# Tuning a nanobody against a Pseudomonas TetR family regulator

The target was a TetR family transcriptional regulator C-terminal domain-containing protein from Pseudomonas.

Target sequence: MAVVAQRYTHRFREELLSIEGQHAKAPDRLTAYAALFERTFAKDRRLCVCGMLGAESDSLPDAVVSEVERFFKVNLDWLTLVVADGQRAALITSNSTPEALAEAFLCALEGSMMVGRGMRSSRGPAEVGNTFLSTVLT

Starting nanobody, numbered sequentially like the target: QVQLVESGGGLVQPGGSLRLSCVDSRSTISKSMNNWYRQAPGKERELVAALFIDGLTLYADSVKGRFTISRDNAKNTVYLQMRDLKPEDTAVYYCNLKLSDSSISDPWGQGTQVTVSS

In silico complex, binder last:
């Protein structure tokens, strides 16, 4: 389980840099992140492994908990930087802190898979994430 | 308000080495994501190296194994150590500092010229 979380963290670091290289503006970077999330986890209606392990963290070995925490921190740090850029550029209209908005966005992507699986919906993180973004983008 | 200064560029022979420095007198480098970019004449700016907030590094394929990004928190400085330099590494090198505080601007410095003569 810890090795699986480490592999996702490594993959996402590379994908985050790829998104930065392909998109200059925060809205495009956030949209690309939602698409990354979908092609990584929602294919065949899979759940995010780190989201599932996080929900059970009280009963897991410290090594697993630490790797899950690292995955979320890497992603939240990067998303916070993107949101901060978007707010500075007046492309994001929310008055929330960049940290809070980034966390809300990631939670929407994670929750979309849990809710979608429970409802047997074909909607995934890309569609739900874009709905979230439409409420905060100019 | 932000004073980001790149230095350490110059003229070097192929196979040589240089160390670029990036100093931000205003902020704490350890709380930012630090990237080095380069732009050759007539080409687009490209990412060379990234240093994540947690200290992990990634590199462009063209420089992997030859360049090393690092930081010294005590000196509030980010470095790009360049080894085995090639003529195609000739470019203006820019340090970019990404901050989580939306009220602070993220300016680019003027860059530092690296020239590798063949």
């Amino acid at each position: 389980m810890a090795v699986v979380a480490q592999r996702y963290t490594h993959r996402f670091r590379e994908e985050l840099l790829s998104i930065e290289g392909q998109h200059a503006k925060a809205p495009d970077r956030l949209t690309a992140y939602a698409a990354l999330f979908e092609r990584t986890f929602a294919k065949d209606r899979r759940l995010c492994v780190c989201g599932m392990l996080g929900a059970e963290s009280d009963s897991l070995p410290d090594a697993v908990v630490s790797e899950v925490e690292r995955f979320f921190k890497v992603n939240l740090d990067w998303l916070t930087l993107v949101v901060a850029d978007g707010q500075r550029a007046a492309l994001i209209t929310s008055n929330s802190t960049p940290e809070a908005l980034a966390e809300a966005f990631l939670c929407a992507l994670e929750g979309s898979m849990m809710v979608g699986r429970g409802m047997r919906s074909s909607r995934g993180p890309a569609e739900v994430g874009n709905t979230f973004l439409s409420t905060v983008l100019t | 308000q932000v004073q980001l200064v790149e230095s350490g560029g110059g003229l070097v022979q192929p196979g040589g080495s240089l160390r670029l420095s990036c100093v931000d007198s205003r902020s704490t480098i350890s709380k930012s994501m630090n990237n080095w970019y380069r732009q050759a004449p007539g080409k687009e700016r490209e990412l060379v190296a990234a240093l994540f907030i947690d200290g992990l590094t990634l590199y462009a394929d063209s420089v992997k194994g030859r360049f090393t990004i690092s930081r010294d928190n005590a000196k509030n400085t980010v470095y790009l150590q360049m080894r085995d330099l090639k003529p195609e590494d000739t470019a203006v090198y820019y340090c970019n500092l990404k901050l989580s505080d939306s009220s602070i601007s993220d300016p680019w410095g003027q860059g530092t010229q690296v020239t590798v003569s063949s």

All structures and binding effects described here were computed, not measured.

## 1. Lys98Arg and Ser100Lys

The verdict on Lys98Arg with Ser100Lys, both in the binder's CDR3, was greatly improved predicted binding. The starting nanobody had no reliable placement on the target, but this mutant settled against its helices. Arg98 formed salt bridges with target Glu20 and Asp85, while Lys100 paired with target Asp77 and lay against Thr80 and Leu81. These attractions apparently outweighed repulsion from the target's nearby Arg29 and Lys73. The mutant became the template for further substitutions.

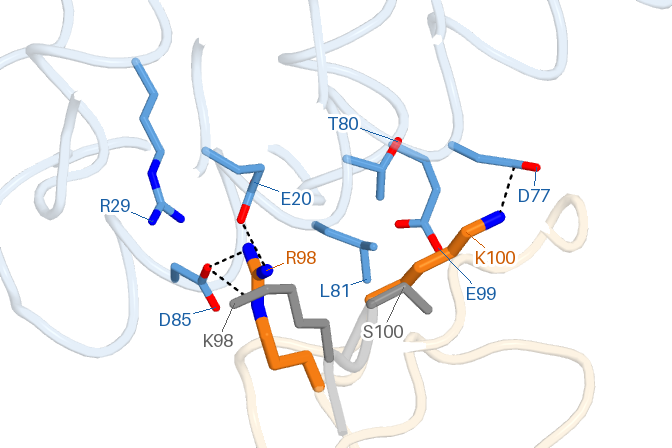
Lys98Arg and Ser100Lys near target Glu20, Asp77 and Asp85, with old side chains in gray, new ones in orange and target residues in blue. In every panel, a dashed line is a polar contact in that particular model; some don't hold up in repeat predictions, and the text doesn't count them.

## 2. Asp54Gln and Ser102Tyr

For the Asp54Gln and Ser102Tyr mutant, predicted affinity declined sharply. In the template, CDR2's Asp54 formed a salt bridge with target Arg13, and CDR3's Ser102 hydrogen-bonded to target Gln87 beside Ala84. The mutant could not be placed with confidence, perhaps because of the lost charge, the bulky tyrosine or both.

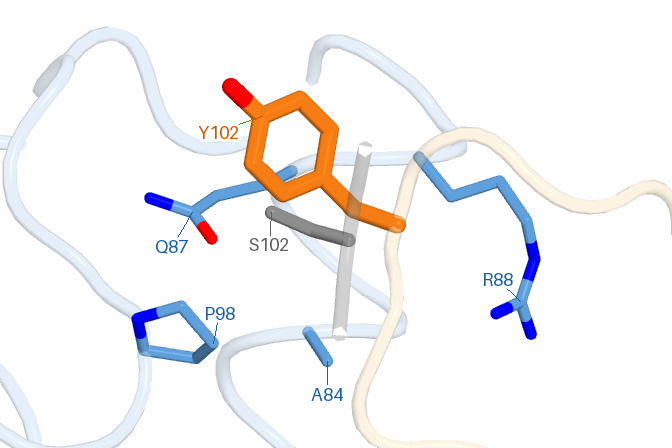
Ser102Tyr near target Ala84, Gln87 and Arg88.

## 3. Arg98Ser and Asp101Glu

With Arg98Ser and Asp101Glu in CDR3, the binder was expected to bind far less avidly, and no dependable pose emerged. Serine could not replace the arginine's salt bridges to target Glu20 and Asp85. Asp101 had hydrogen-bonded to target Arg88 through its backbone, which glutamate could in principle also do, making position 98 the likelier cause.

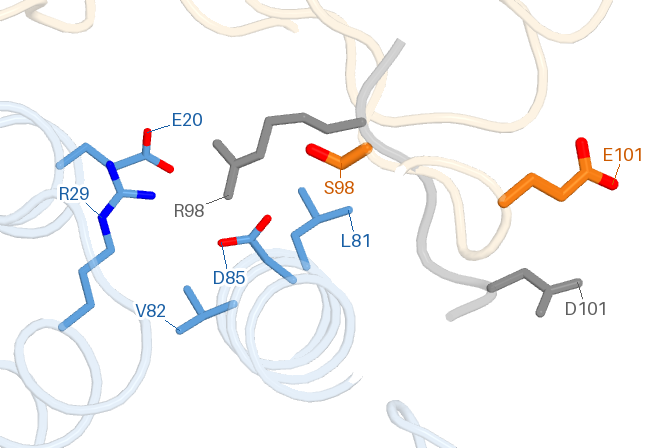
Arg98Ser and Asp101Glu with target Glu20, Arg29 and Asp85.

## 4. Arg98Ser and Lys100Arg

The binder bearing Arg98Ser and Lys100Arg was predicted to engage the target far less tightly than the template. It too lacked a convincing pose, although Arg100 retained the charge that had paired with target Asp77. Sharing Arg98Ser with the previous mutant strengthened the case for Arg98, without isolating its effect.

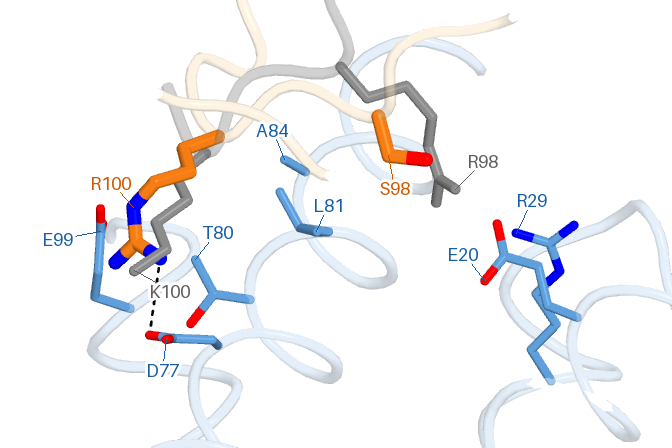
Arg98Ser and Lys100Arg with target Glu20, Asp77 and Leu81.

## 5. Phe52Met and Asp106Glu

The verdict on Phe52Met with Asp106Glu was essentially unchanged predicted binding. In CDR2, Phe52 had rested against target Glu20 and Trp78; methionine, also large and hydrophobic, touched Leu17 and Trp78. In CDR3, Glu106 lost the aspartate's salt bridge to target Arg88 but still touched it, and remained near the like-charged Asp85. The template was retained.

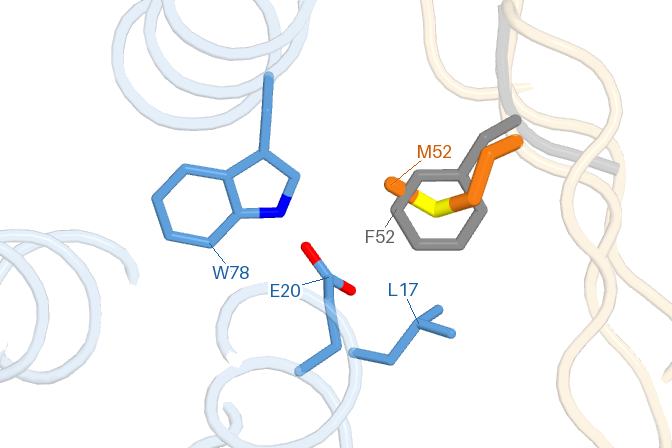
Phe52Met near target Leu17, Glu20 and Trp78.

## 6. Met33Leu and Asp54Tyr

For the Met33Leu and Asp54Tyr mutant, computed affinity declined. Leucine in CDR1 preserved methionine's contact with target Leu81. Tyr54 still touched target Val74, but traded the salt bridge with Arg13 for a backbone hydrogen bond. Losing that charge pair seemed the more plausible cost.

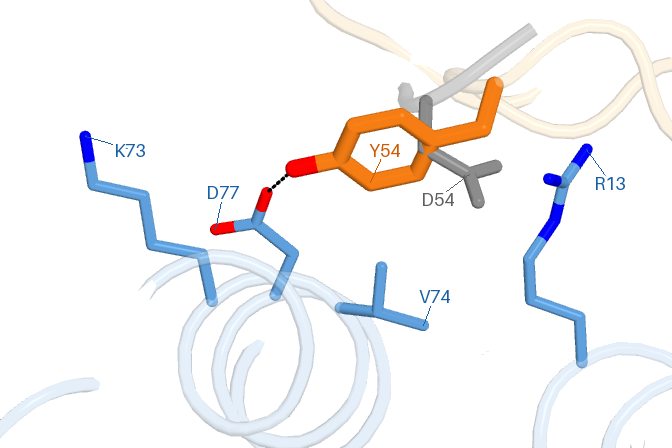
Asp54Tyr near target Arg13 and Val74.

## 7. Phe52Thr and Ser102Arg

With Phe52Thr and Ser102Arg, the binder was modelled as binding less avidly. Arg102 kept the hydrogen bond to target Gln87 and reached further, to Pro98 and the backbone of Asn95 and Ser96. However, the smaller Thr52 made no lasting contact, and the binder's Ile53 and Asp54 lost their packing against target Asp77 and Val74. Extra CDR3 contacts apparently could not offset a loosened CDR2.

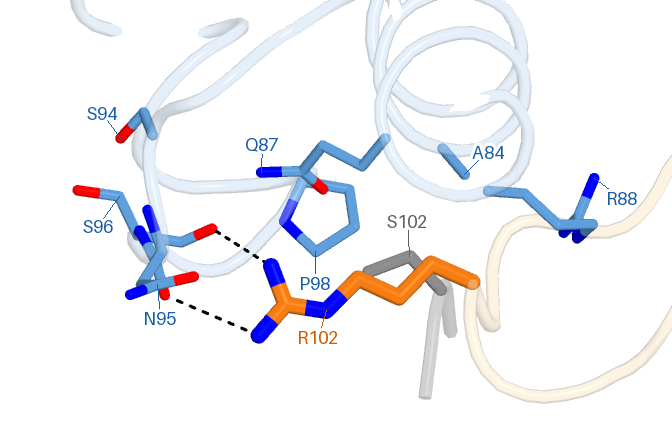
Ser102Arg near target Gln87, Asn95, Ser96 and Pro98.

## 8. Met33Gln and Leu56Ile

The binder bearing Met33Gln and Leu56Ile was predicted to engage the target more tightly than the template. Gln33 kept the contact with target Leu81 and added a hydrogen bond to Glu20, which methionine's side chain could not donate. In CDR2, Ile56 lay against target Arg13 as leucine had.

Elsewhere in the binder, Asn35 gained a hydrogen bond to target Glu20, framework Leu47 met target Leu17, and Leu58 met target Glu14, though Asp54 left target Val74. The new polar contacts offered a plausible explanation, and both substitutions entered the template.

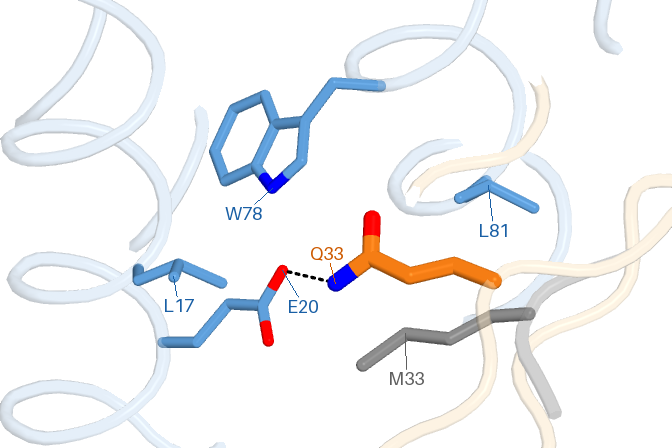
Met33Gln near target Glu20 and Leu81.

## 9. Leu99Phe and Ser102Ala

The verdict on Leu99Phe with Ser102Ala, both in CDR3, was about the same predicted binding. Position 99 held target Arg88 through its backbone with either side chain. Ala102 still nestled against target Ala84 and Gln87, suggesting that serine's hydrogen bond to Gln87 was dispensable. Neither substitution was kept.

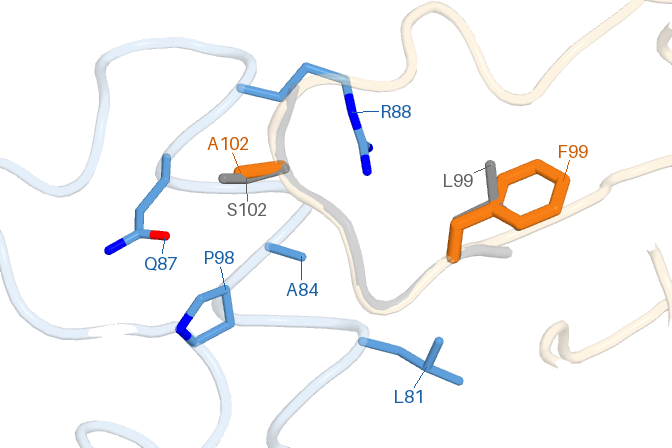
Leu99Phe and Ser102Ala with target Ala84, Gln87 and Arg88.

## 10. Asp54Glu and Ile104Phe

For the Asp54Glu and Ile104Phe mutant, predicted affinity fell. Glu54 preserved the salt bridge to target Arg13, but the longer side chain also approached the target's negative Asp77, a possible source of repulsion. In CDR3, Phe104 kept isoleucine's backbone hydrogen bond to target Arg88, so the contacts revealed no cost there.

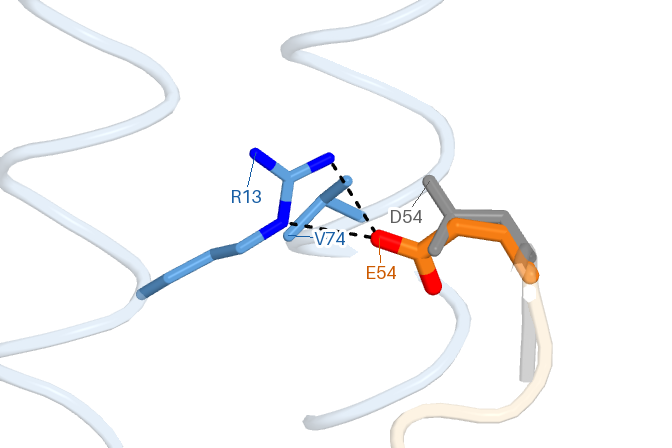
Asp54Glu near target Arg13 and Val74.

## 11. Phe52Gly and Leu58Glu

With Phe52Gly and Leu58Glu in CDR2, the binder was expected to bind less avidly. Phe52 in this template lay against target Arg13 and Leu17, and Leu58 against those and Glu14. Glycine made no stable contact, and Glu58 touched only Leu17. The binder's Gln33 and Asn35 also lost their hydrogen bonds to target Glu20, suggesting that hydrophobic packing helped position the polar contacts.

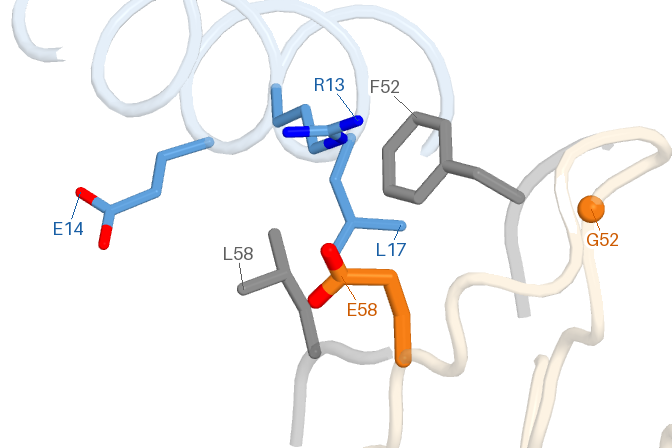
Phe52Gly and Leu58Glu with target Arg13, Glu14 and Leu17.

## 12. Gln33Phe and Lys100Ile

The binder bearing Gln33Phe and Lys100Ile was predicted to engage the target much less tightly than the template. Phe33 still touched target Leu81 but could not hydrogen-bond to Glu20. Ile100 gave up the salt bridge to target Asp77 and only grazed the surface. Both substitutions removed a partner for a target acid, which probably explained the drop.

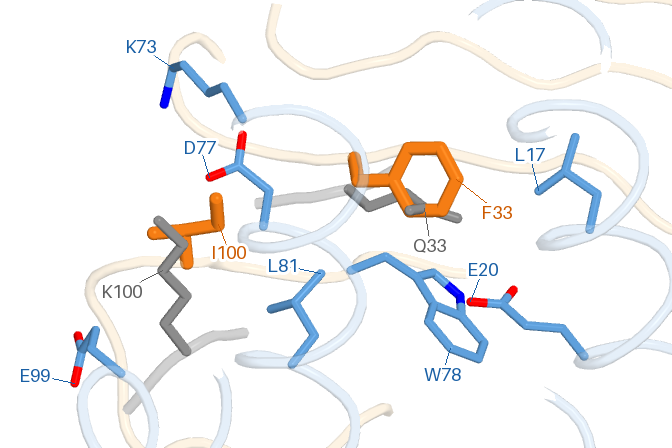
Gln33Phe and Lys100Ile with target Glu20, Asp77 and Leu81.

## 13. Leu99Lys and Asp106Asn

The verdict on Leu99Lys with Asp106Asn was improved predicted binding. Asp106 had sat close to the target's similarly charged Asp85; neutral asparagine hydrogen-bonded to it instead and rested against Arg88. Lys99 retained the backbone hydrogen bond to target Arg88. Turning repulsion into a hydrogen bond was the clearest explanation, though the added positive charge may have helped. This mutant became the template.

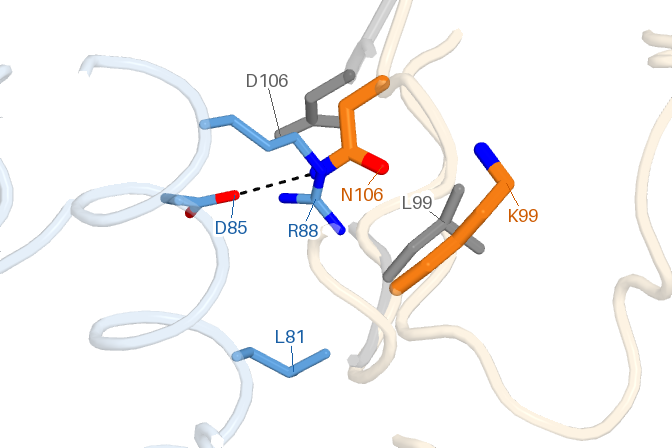
Leu99Lys and Asp106Asn with target Asp85 and Arg88.

## 14. Ile56Asp and Ser102Ile

For the Ile56Asp and Ser102Ile mutant, modelled affinity declined. Asp56 replaced packing against target Arg13 with a salt bridge, but Ile102 left target Ala84 and Gln87 and merely brushed Leu81. The binder shifted, bringing its Tyr37 onto target Leu17 and Gly21 while its Gln33 and Asn35 lost target Glu20. The new contacts apparently did not compensate.

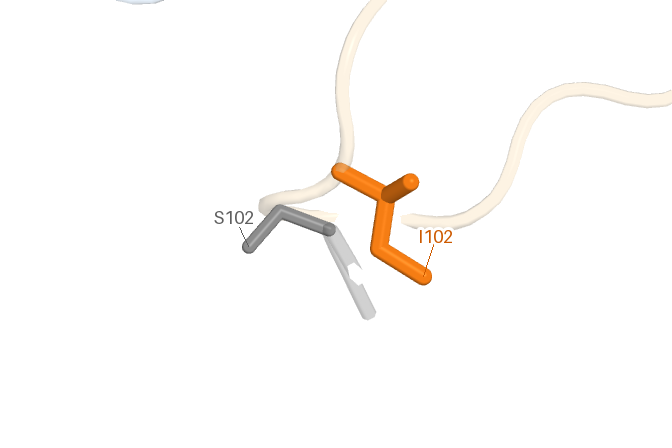
Ser102Ile, with the old binder overlaid on the new pose and no target residue near enough to draw.

## 15. Leu58Ala and Asn106Asp

With Leu58Ala and Asn106Asp, the binder was computed to bind less avidly. Ala58 reached target Leu17 but no longer Arg13 or Glu14, and the binder's Ala50 and Phe52 lost Leu17. Asp106 formed a salt bridge with target Arg88, but exchanged the hydrogen bond to Asp85 for repulsion. Either change could have been responsible.

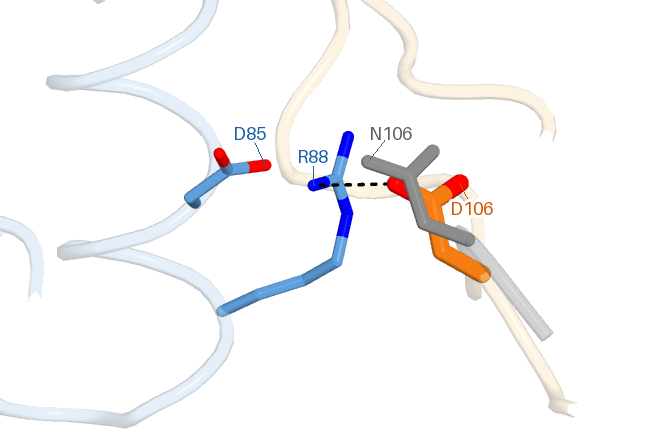
Asn106Asp near target Asp85 and Arg88.

## 16. Lys99Phe and Ser102Pro

The binder bearing Lys99Phe and Ser102Pro was predicted to engage the target less tightly than the template. Phe99 kept the backbone hydrogen bond to target Arg88. Pro102 lay against target Ala84, Gln87 and Pro98 but lost serine's hydrogen bond to Gln87. The binder's Gln33 and Asn35 also let go of target Glu20, perhaps because rigid proline altered how CDR3 seated the nanobody.

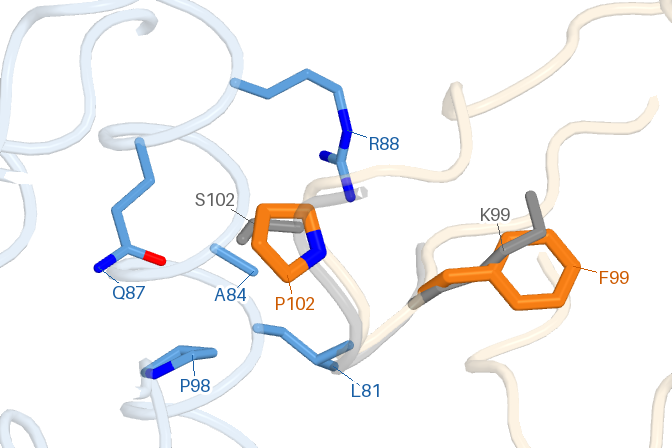
Lys99Phe and Ser102Pro with target Ala84, Gln87, Arg88 and Pro98.

## 17. Ser102Pro and Asn106Asp

The verdict on Ser102Pro with Asn106Asp was reduced predicted binding. Pro102 touched target Ala84 and Pro98 but not Gln87, while Asp106 lost the hydrogen bond to target Asp85 and scarcely reached Arg88. Both plausibly loosened CDR3, and the template stayed as it was.

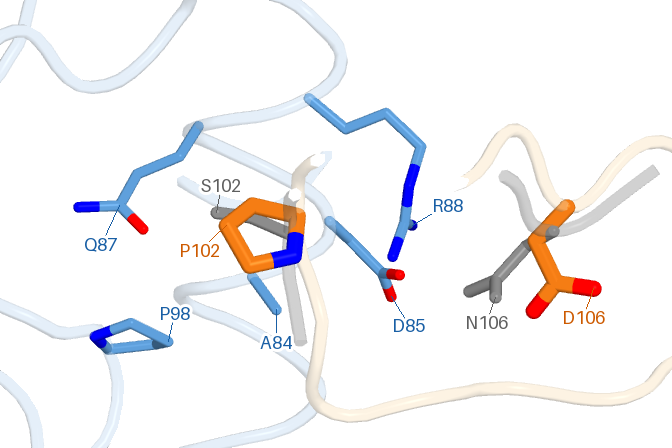
Ser102Pro and Asn106Asp with target Ala84, Asp85, Gln87 and Arg88.

## The final design

Mutant 13 was the best overall, carrying Met33Gln, Leu56Ile, Lys98Arg, Leu99Lys, Ser100Lys and Asp106Asn. It had a confidently modelled interface and far better predicted binding than the starting nanobody.

Final sequence: QVQLVESGGGLVQPGGSLRLSCVDSRSTISKSQNNWYRQAPGKERELVAALFIDGITLYADSVKGRFTISRDNAKNTVYLQMRDLKPEDTAVYYCNLRKKDSSISNPWGQGTQVTVSS

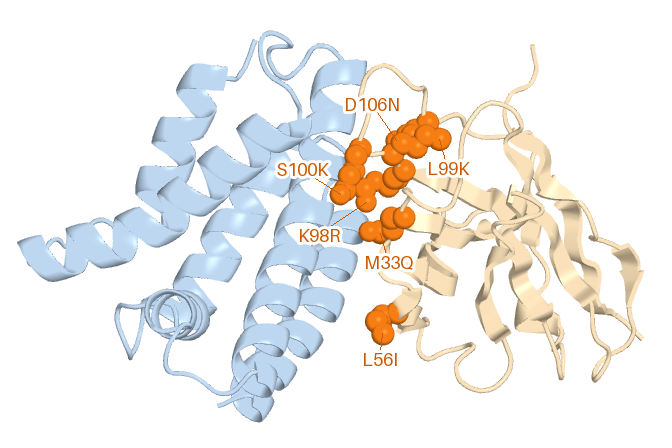
The final complex, with the target in pale blue, the binder in pale orange and side chains that differ from the start as orange spheres.

## What this target wants from a binder

Because substitutions came in pairs, individual preferences remain inferences. Above all, the predictions favored partners for the target's acids: binder Arg98 for Glu20 and Asp85, and binder Lys100 for Asp77. Neutral amides complemented these, with binder Gln33 and Asn35 facing target Glu20 and binder Asn106 facing target Asp85.

In CDR2, the predictions favored a short acid at 54 for target Arg13, and sizeable hydrophobic side chains at 52, 56 and 58 over the target's Arg13 and Leu17 patch. In CDR3, they favored serine or alanine at 102, while the backbone at 99, 101 and 104 held target Arg88.

The changes to avoid, by these predictions, were removing the positive charge at 98 or 100, shrinking 52 or 58, neutralizing or lengthening Asp54, restoring an acid at 106, and putting a bulky residue or proline at 102.